# Side-chain swaps in a nanobody against a thioesterase domain

The target was a thioesterase domain-containing protein from Actinomycetes, possibly one domain of a longer chain. The site lay mostly on its strands and adjoining loops, with a helix at one edge.

Target sequence: MTDPDFHRQWADFYEDVDDVAVSLGLQPVSADDDHVHLRMPLQPHIRQIAGMFSAASLFGLADVCATWLAMRHVPQGQFPLLVQSSTNLIANTSGGHAHAVATLVKAGRTLVVAQVRVTDDTDRVLAVVTNTMVPR

Starting nanobody: EVQLQESGGGLVQAGGSLRLSCAASGRLSSVLYMGWFRQAPGKEREFVAEIDWSSGSTYYADSVKGRFTISRDNAKNTVYLQMNSLKPEDTAVYYCAALTTDGSYTPYWGQGTQVTVSS

A model of the two together, with the target as the first chain:
């Protein structure tokens, strides 16, 4: 069941903040304890020279997505700090949106591991990212 | 759990206009964005335009800016695409799409309507 408060939490978190999530134009779609879904419209400042998403923007989308999922699985008062990432860039697109869906590989006491599937609007895979995060 | 039905496609001469409609039904409270994509033969489906269902804000692909206008009629649960100054390059199947919060993770799609622009 999706969290009905996610959009408000997103808006409150970024309201007065100069953050990469805001700069990338990330938009909340849905979340619960098992997933976070974000999307990122292709905009001029995140394009690479061929007019498609830059690799940095696709990683940024995935990283923010994984972090929001992990935040639901760390103890109150702690924050998930990224300590390892593996990124495979598979394809790209020249228009529309990139979607990121983060899911858990492991939500343990000492580690949270999330995998993020990044797709275009037609479910074509653009990237797969695996992030290992430590509660602190 | 959203169903989409496009209409309004057809054959039109270059420089002409056409208006597409997409009627939505089903669980509409979960809809965040509605919009249009198109797919020409031998090409990938590409984004055309979208509207944020709550705010009414609109977004367009560079290739259609200034020529196409997306709008909505909330009373009819319908989104429109007004296409002006049509070019042969606009020839494609046009698909209505809806992005929802229901956990599908990709848009729901209509069946498509053909637009053919003759030179």
């Amino acid at each position: 069941m999706t969290d009905p408060d996610f959009h408000r939490q997103w808006a409150d978190f970024y309201e007065d903040v100069d953050d990469v999530a805001v700069s990338l134009g990330l938009q909340p779609v849905s979340a619960d304890d098992d997933h976070v879904h974000l999307r990122m419209p292709l905009q001029p400042h995140i394009r690479q020279i061929a007019g498609m998403f830059s690799a940095a923007s696709l990683f940024g989308l995935a990283d923010v997505c994984a972090t929001w999922l992990a935040m639901r699985h760390v103890p109150q008062g702690q924050f998930p700090l990224l300590v390892q990432s593996s990124t495979n860039l598979i394809a790209n697109t020249s228009g529309g949106h990139a979607h990121a869906v983060a899911t858990l590989v492991k939500a343990g006491r000492t580690l949270v591991v999330a995998q993020v599937r990044v797709t275009d609007d037609t479910d074509r895979v653009l990237a797969v990212v695996t992030n290992t995060m430590v509660p602190r | 759990e959203v169903q989409l039905q496009e209409s309004g496609g057809g054959l039109v001469q270059a420089g002409g206009s056409l208006r597409l409609s997409c009627a939505a039904s089903g669980r509409l409270s979960s809809v965040l964005y509605m919009g249009w994509f198109r797919q020409a033969p031998g090409k990938e489906r590409e984004f055309v335009a979208e509207i944020d269902w709550s705010s009414g804000s609109t977004y367009y692909a560079d290739s259609v800016k200034g020529r196409f206008t997306i709008s909505r009629d909330n009373a009819k649960n319908t989104v429109y695409l007004q296409m002006n100054s049509l070019k042969p390059e606009d020839t494609a199947v046009y698909y209505c799409a809806a992005l929802t919060t229901d956990g599908s993770y990709t848009p729901y799609w209509g069946q498509g309507t053909q637009v053919t622009v003759s030179s």

All structures and outcomes here were computed, and none was tested experimentally. Residues are numbered sequentially along each chain, not by an antibody scheme. The starting nanobody was the first lead, and each design was made from the current lead.

## Y33P, Y59I and Y105F

Given Y33P, Y59I and Y105F, the design was expected to bind far more weakly than the current lead. No reliable pose emerged. In the lead, Y33 in CDR1 had rested on target R39, and Y105 in CDR3 on target H35, H37 and V101, while Y59 in CDR2 had no stable partner. Proline removed an aromatic ring and restricted the backbone, but the blame could not be assigned to one swap.

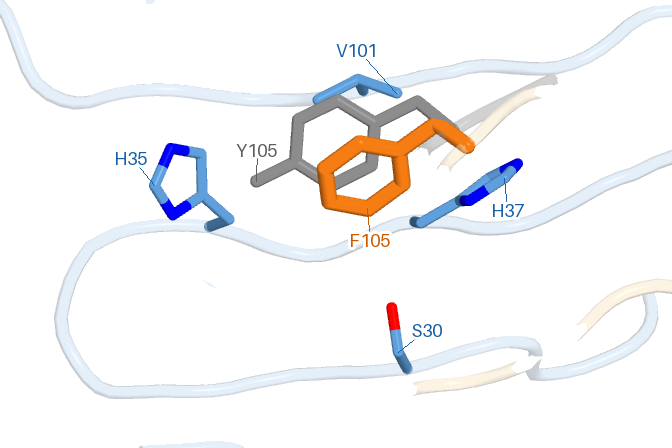
Y105F near target S30, H35, H37 and V101, with the old side chain gray, the new one orange and target residues blue. These views use one predicted model apiece and draw its polar contacts as dashes; the text counts only contacts that most of the models share.

## L32R

Against the target, the L32R form was predicted to perform worse than the current lead. The CDR1 leucine had lain against target H7 and V29. Arginine kept touching H7 and hydrogen-bonded to it, but lost V29. The new bond apparently did not make up for a compact, nonpolar fit.

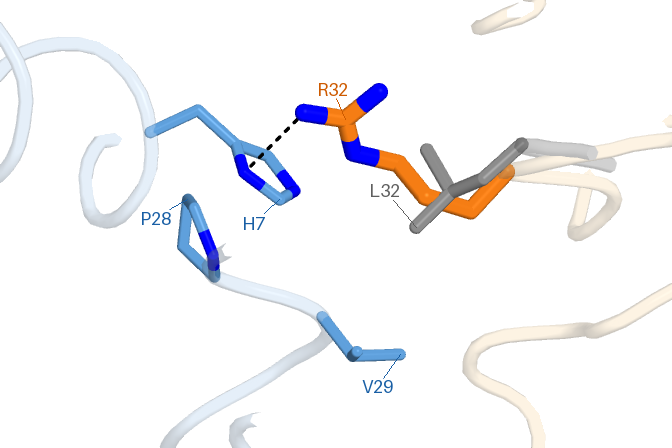
L32R beside target H7, P28 and V29.

## L32Y

L32Y put the design far behind the current lead in predicted binding. The model could not place it with confidence. Like arginine, tyrosine is longer and more polar than leucine, suggesting that the spot beside target H7 and V29 suited a modest hydrophobic group.

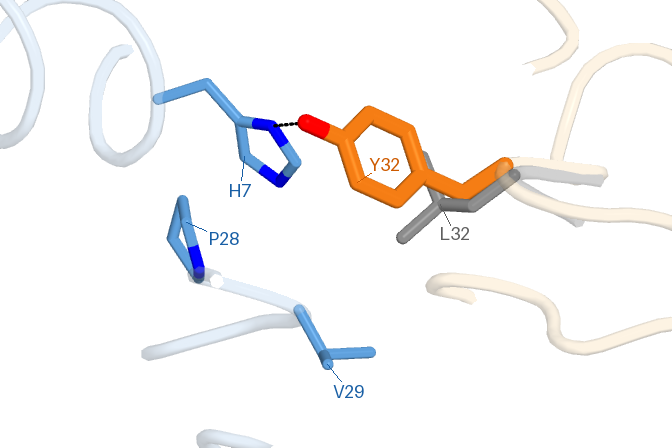
L32Y with target H7, P28 and V29.

## L99T

With L99T introduced, predicted binding stayed about the same, and the lead was retained. The CDR3 leucine had packed against target V29, R39 and H99, whereas threonine only grazed V29 and R39. Binder T101 gained a backbone hydrogen bond to target T2. Either the leucine's packing mattered little, or that bond offset its loss.

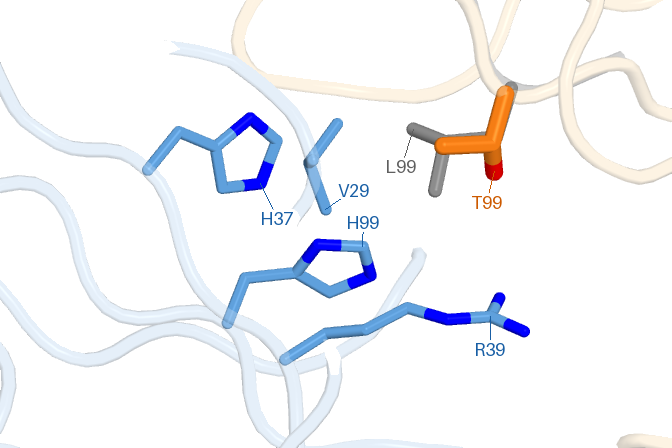
L99T among target V29, H37, R39 and H99.

## T106P

Given T106P, the design was expected to surpass the current lead, and it took its place. Both threonine and proline at this CDR3 position leaned on target D123, so the contact changes lay elsewhere. Binder Y59 gained packing on target H97 and a hydrogen bond to the backbone of target G96, and the backbone of binder T101 bonded to target T2. Binder Y105 lost target H35 and V101. Proline may have stiffened the loop in a favorable shape.

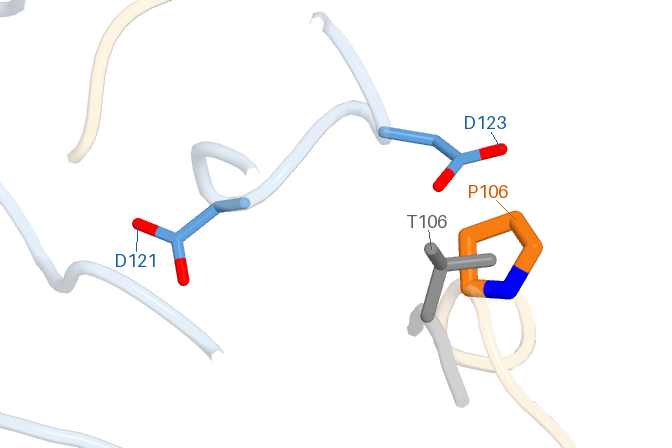
T106P next to target D121 and D123.

## T100G, T101I and P106F

The form carrying T100G, T101I and P106F was predicted to perform far worse than the current lead. Its pose was uncertain. In the lead's CDR3, T100 had brushed target V29, T101 had bonded through its backbone to target T2, and P106 had sat against target D123. Adding glycine while removing proline could have loosened the loop, though no swap was isolated.

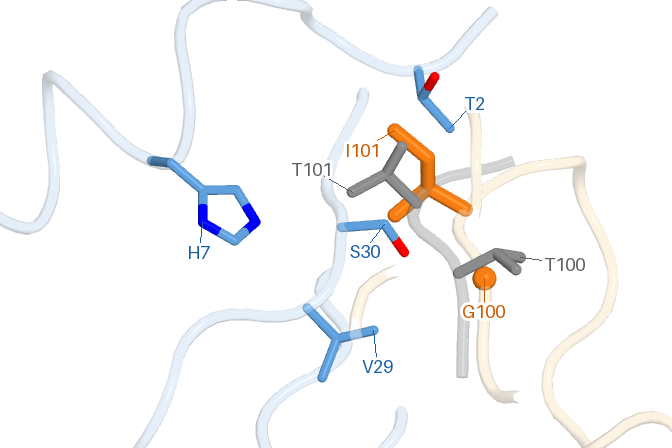
T101I and T100G near target T2, H7, V29 and S30.

## Y59S

Y59S left the design level with the current lead in predicted binding, and it was not carried forward. The tyrosine had covered target P41 and H97 and hydrogen-bonded to the backbone of target L42 and G96. Serine held none of these contacts. An extensive-looking set of interactions thus appeared dispensable.

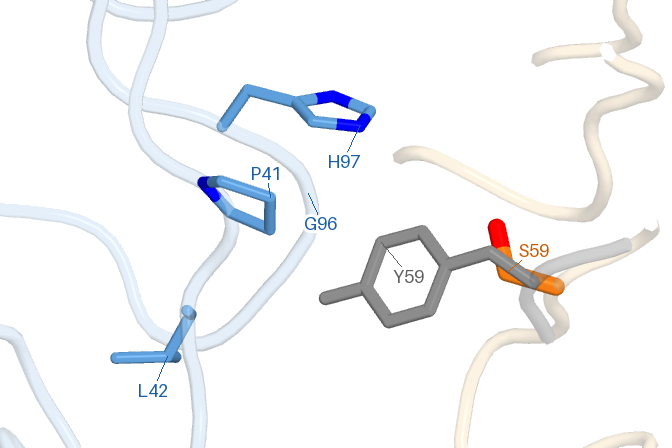
Y59S facing target P41, L42, G96 and H97.

## Y59F, T101F and Y105E

When Y59F, T101F and Y105E were introduced, predicted binding weakened. Binder F59 still packed on target P41 and H97 but lacked the hydroxyl for hydrogen bonding, and binder F101 gave up the backbone bond to target T2. Binder Y105 had touched target H37 and H99 and bonded to target T119 and the D120 backbone; glutamate found no lasting partner. Since position 59 had tolerated serine, the CDR3 swaps were likelier causes, perhaps through placing a negative charge near the target's aspartates.

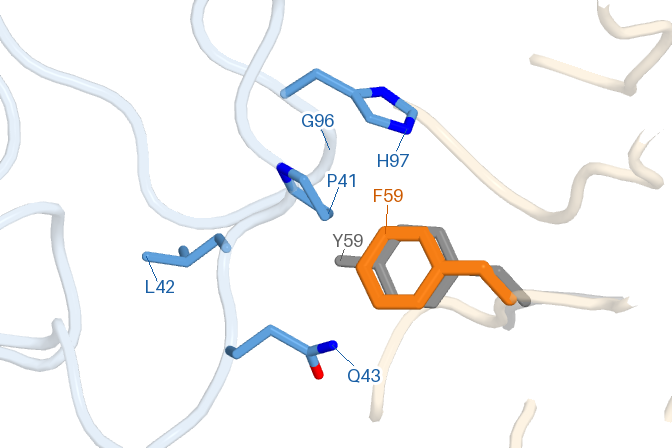
Y59F alongside target P41, L42, Q43, G96 and H97.

## P107Y

Given P107Y, the design was expected to outdo the current lead, which it replaced. The CDR3 proline had scarcely reached target D121. Tyrosine packed against target H99 and D121 and hydrogen-bonded to both, as well as to target R39. A ring tipped with a hydroxyl, which can donate and accept hydrogen bonds, seemed well suited to this patch of mixed charge. The gain came despite lost bonds from binder T101 to target T2 and from binder Y105 to the target D120 backbone.

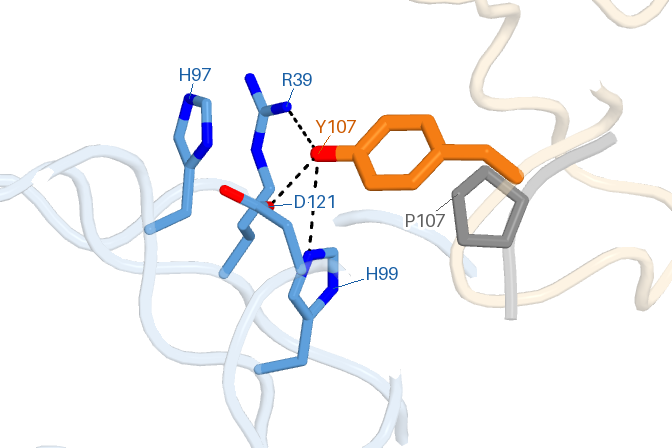
P107Y with target R39, H97, H99 and D121.

## L99Y

Against the target, the L99Y form was predicted to fare far worse than the current lead. No dependable pose was found. With the smaller threonine tolerated earlier, the likely problem was bulk: the space by target V29, R39 and H99 may have been too tight for a ring.

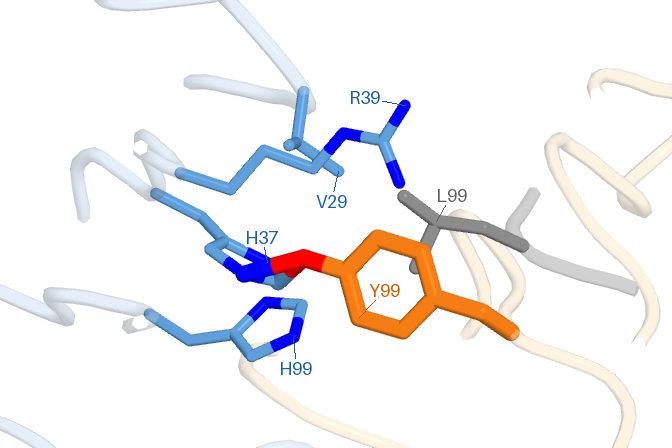
L99Y amid target V29, H37, R39 and H99.

## Y59I, Y105F and Y107R

Together, Y59I, Y105F and Y107R ranked far below the current lead in predicted binding. Binder I59 retained only target H97, and binder F105 lost the tyrosine's hold on target H37 and V101. Binder R107 kept contact with target H99 and D121, bonded to the D120 and D121 backbone and formed a salt bridge with D123, but lost the bond to target R39. Whichever swap was responsible, the new charge pair did not rescue the combination.

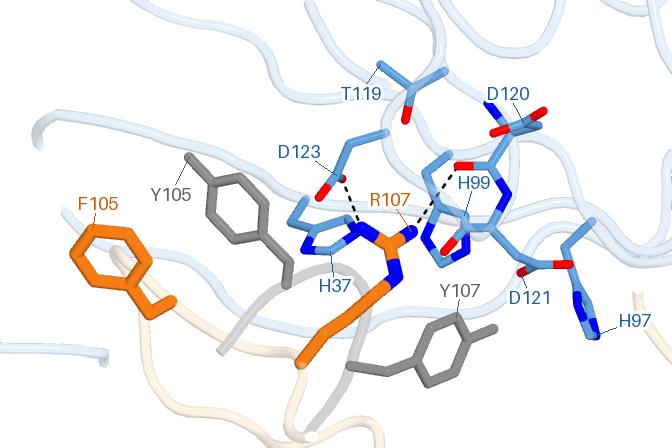
Y107R and Y105F near target H37, H97, H99, T119, D120, D121 and D123.

## Y33F, Y59V and T101L

With Y33F, Y59V and T101L introduced, predicted binding fell sharply against the current lead. Binder F33 still rested on target R39 but lacked the tyrosine's hydrogen bond to target Q27. Binder V59 lost its position's contacts, as the tolerated serine had, and binder L101 only skimmed the target, like the threonine before it. The missing hydroxyl at position 33 was a plausible but unproven cause.

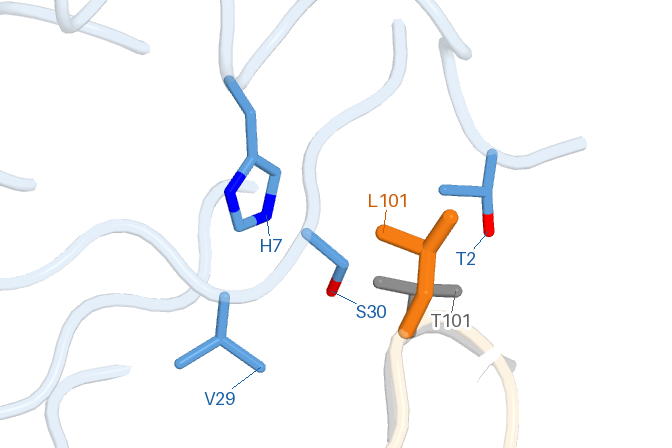
T101L beside target T2, H7, V29 and S30.

## D52N, S55G and T101N

Given D52N, S55G and T101N, the design was expected to beat the current lead, and all three swaps were kept. Neither CDR2 position, 52 or 55, had a stable target contact before or after. Binder N101 restored the backbone bond to target T2. That bond had come and gone without tracking earlier outcomes, so the contacts did not clearly explain the gain.

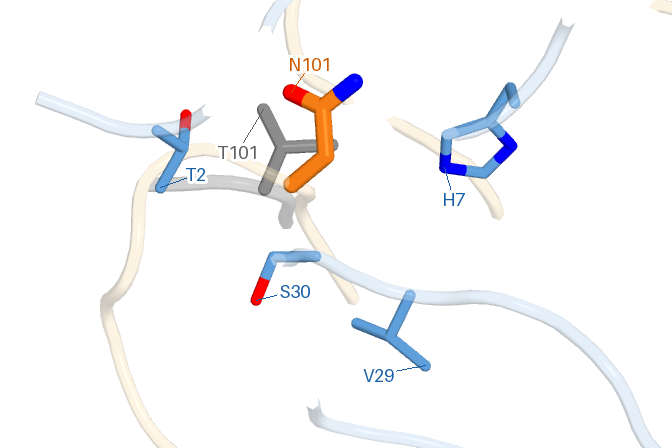
T101N close to target T2, H7, V29 and S30.

## Y33D

The Y33D form was predicted to perform far worse than the current lead. It yielded no trustworthy pose. The tyrosine had packed on target Q27 and R39 and hydrogen-bonded to Q27. Although aspartate could in principle pair with arginine, it probably lacked the reach and flat surface needed here.

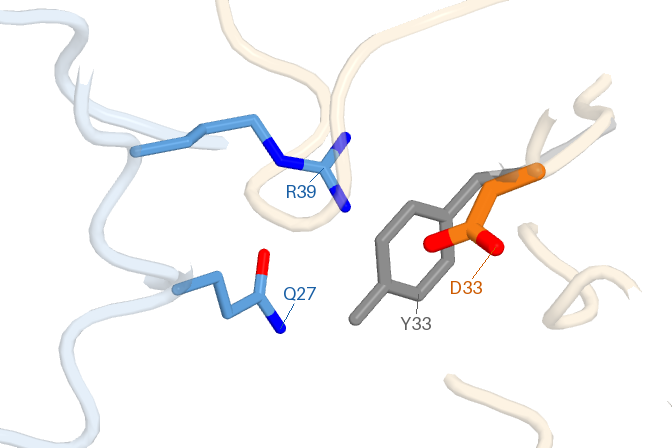
Y33D laid onto the earlier design's pose, with target Q27 and R39.

## G103Y, P106F and Y107P

G103Y, P106F and Y107P left the design far short of the current lead in predicted binding. The model settled on no convincing pose. In the lead, G103 had only grazed target T2 and S30, and P106 target H99 and D121, while Y107 had bonded to target R39, H99 and D121. Undoing two earlier gains probably hurt, and the effect of G103Y could not be separated.

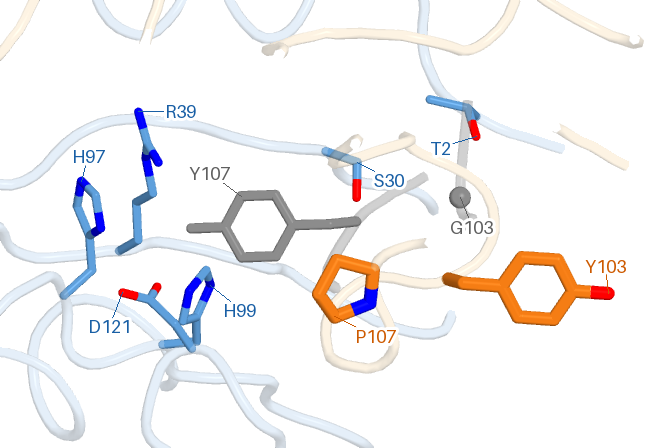
Y107P and G103Y near target T2, S30, R39, H97, H99 and D121.

## What the predictions favored

The best design carried D52N, S55G, T101N, T106P and P107Y. Its predicted binding was far better than the starting nanobody's, and its interface was modelled with confidence.

Final sequence: EVQLQESGGGLVQAGGSLRLSCAASGRLSSVLYMGWFRQAPGKEREFVAEINWSGGSTYYADSVKGRFTISRDNAKNTVYLQMNSLKPEDTAVYYCAALTNDGSYPYYWGQGTQVTVSS

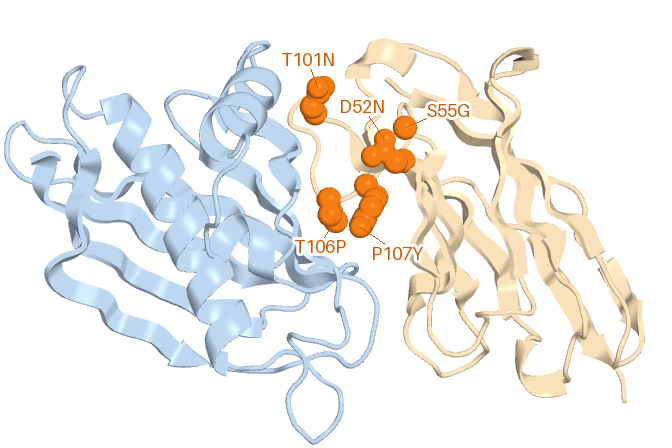
The final complex, with the target pale blue, the binder pale orange and side chains that differ from the start as orange spheres.

The predictions favored binder tyrosines at 33 and 107, each combining packing with hydrogen bonding: one at target Q27 and R39, the other at target R39, H99 and D121. They also favored proline at binder 106, perhaps for loop shape, and leucine at binder 32 against target H7 and V29. Binder 99 accepted leucine or threonine, and binder 59 could shrink to serine. Binder Y105, on target H37, H99 and V101, seemed worth keeping, though it was never swapped alone.

The salt bridges from binder E50 to target R39 and from binder D62 to target R47 persisted untested, as did packing by framework F37 and F47. The modelled results argued against tyrosine at binder 32 or 99, arginine at 32, aspartate at 33, and trading a well-fitting side chain for a charged one merely because it offers a new polar contact.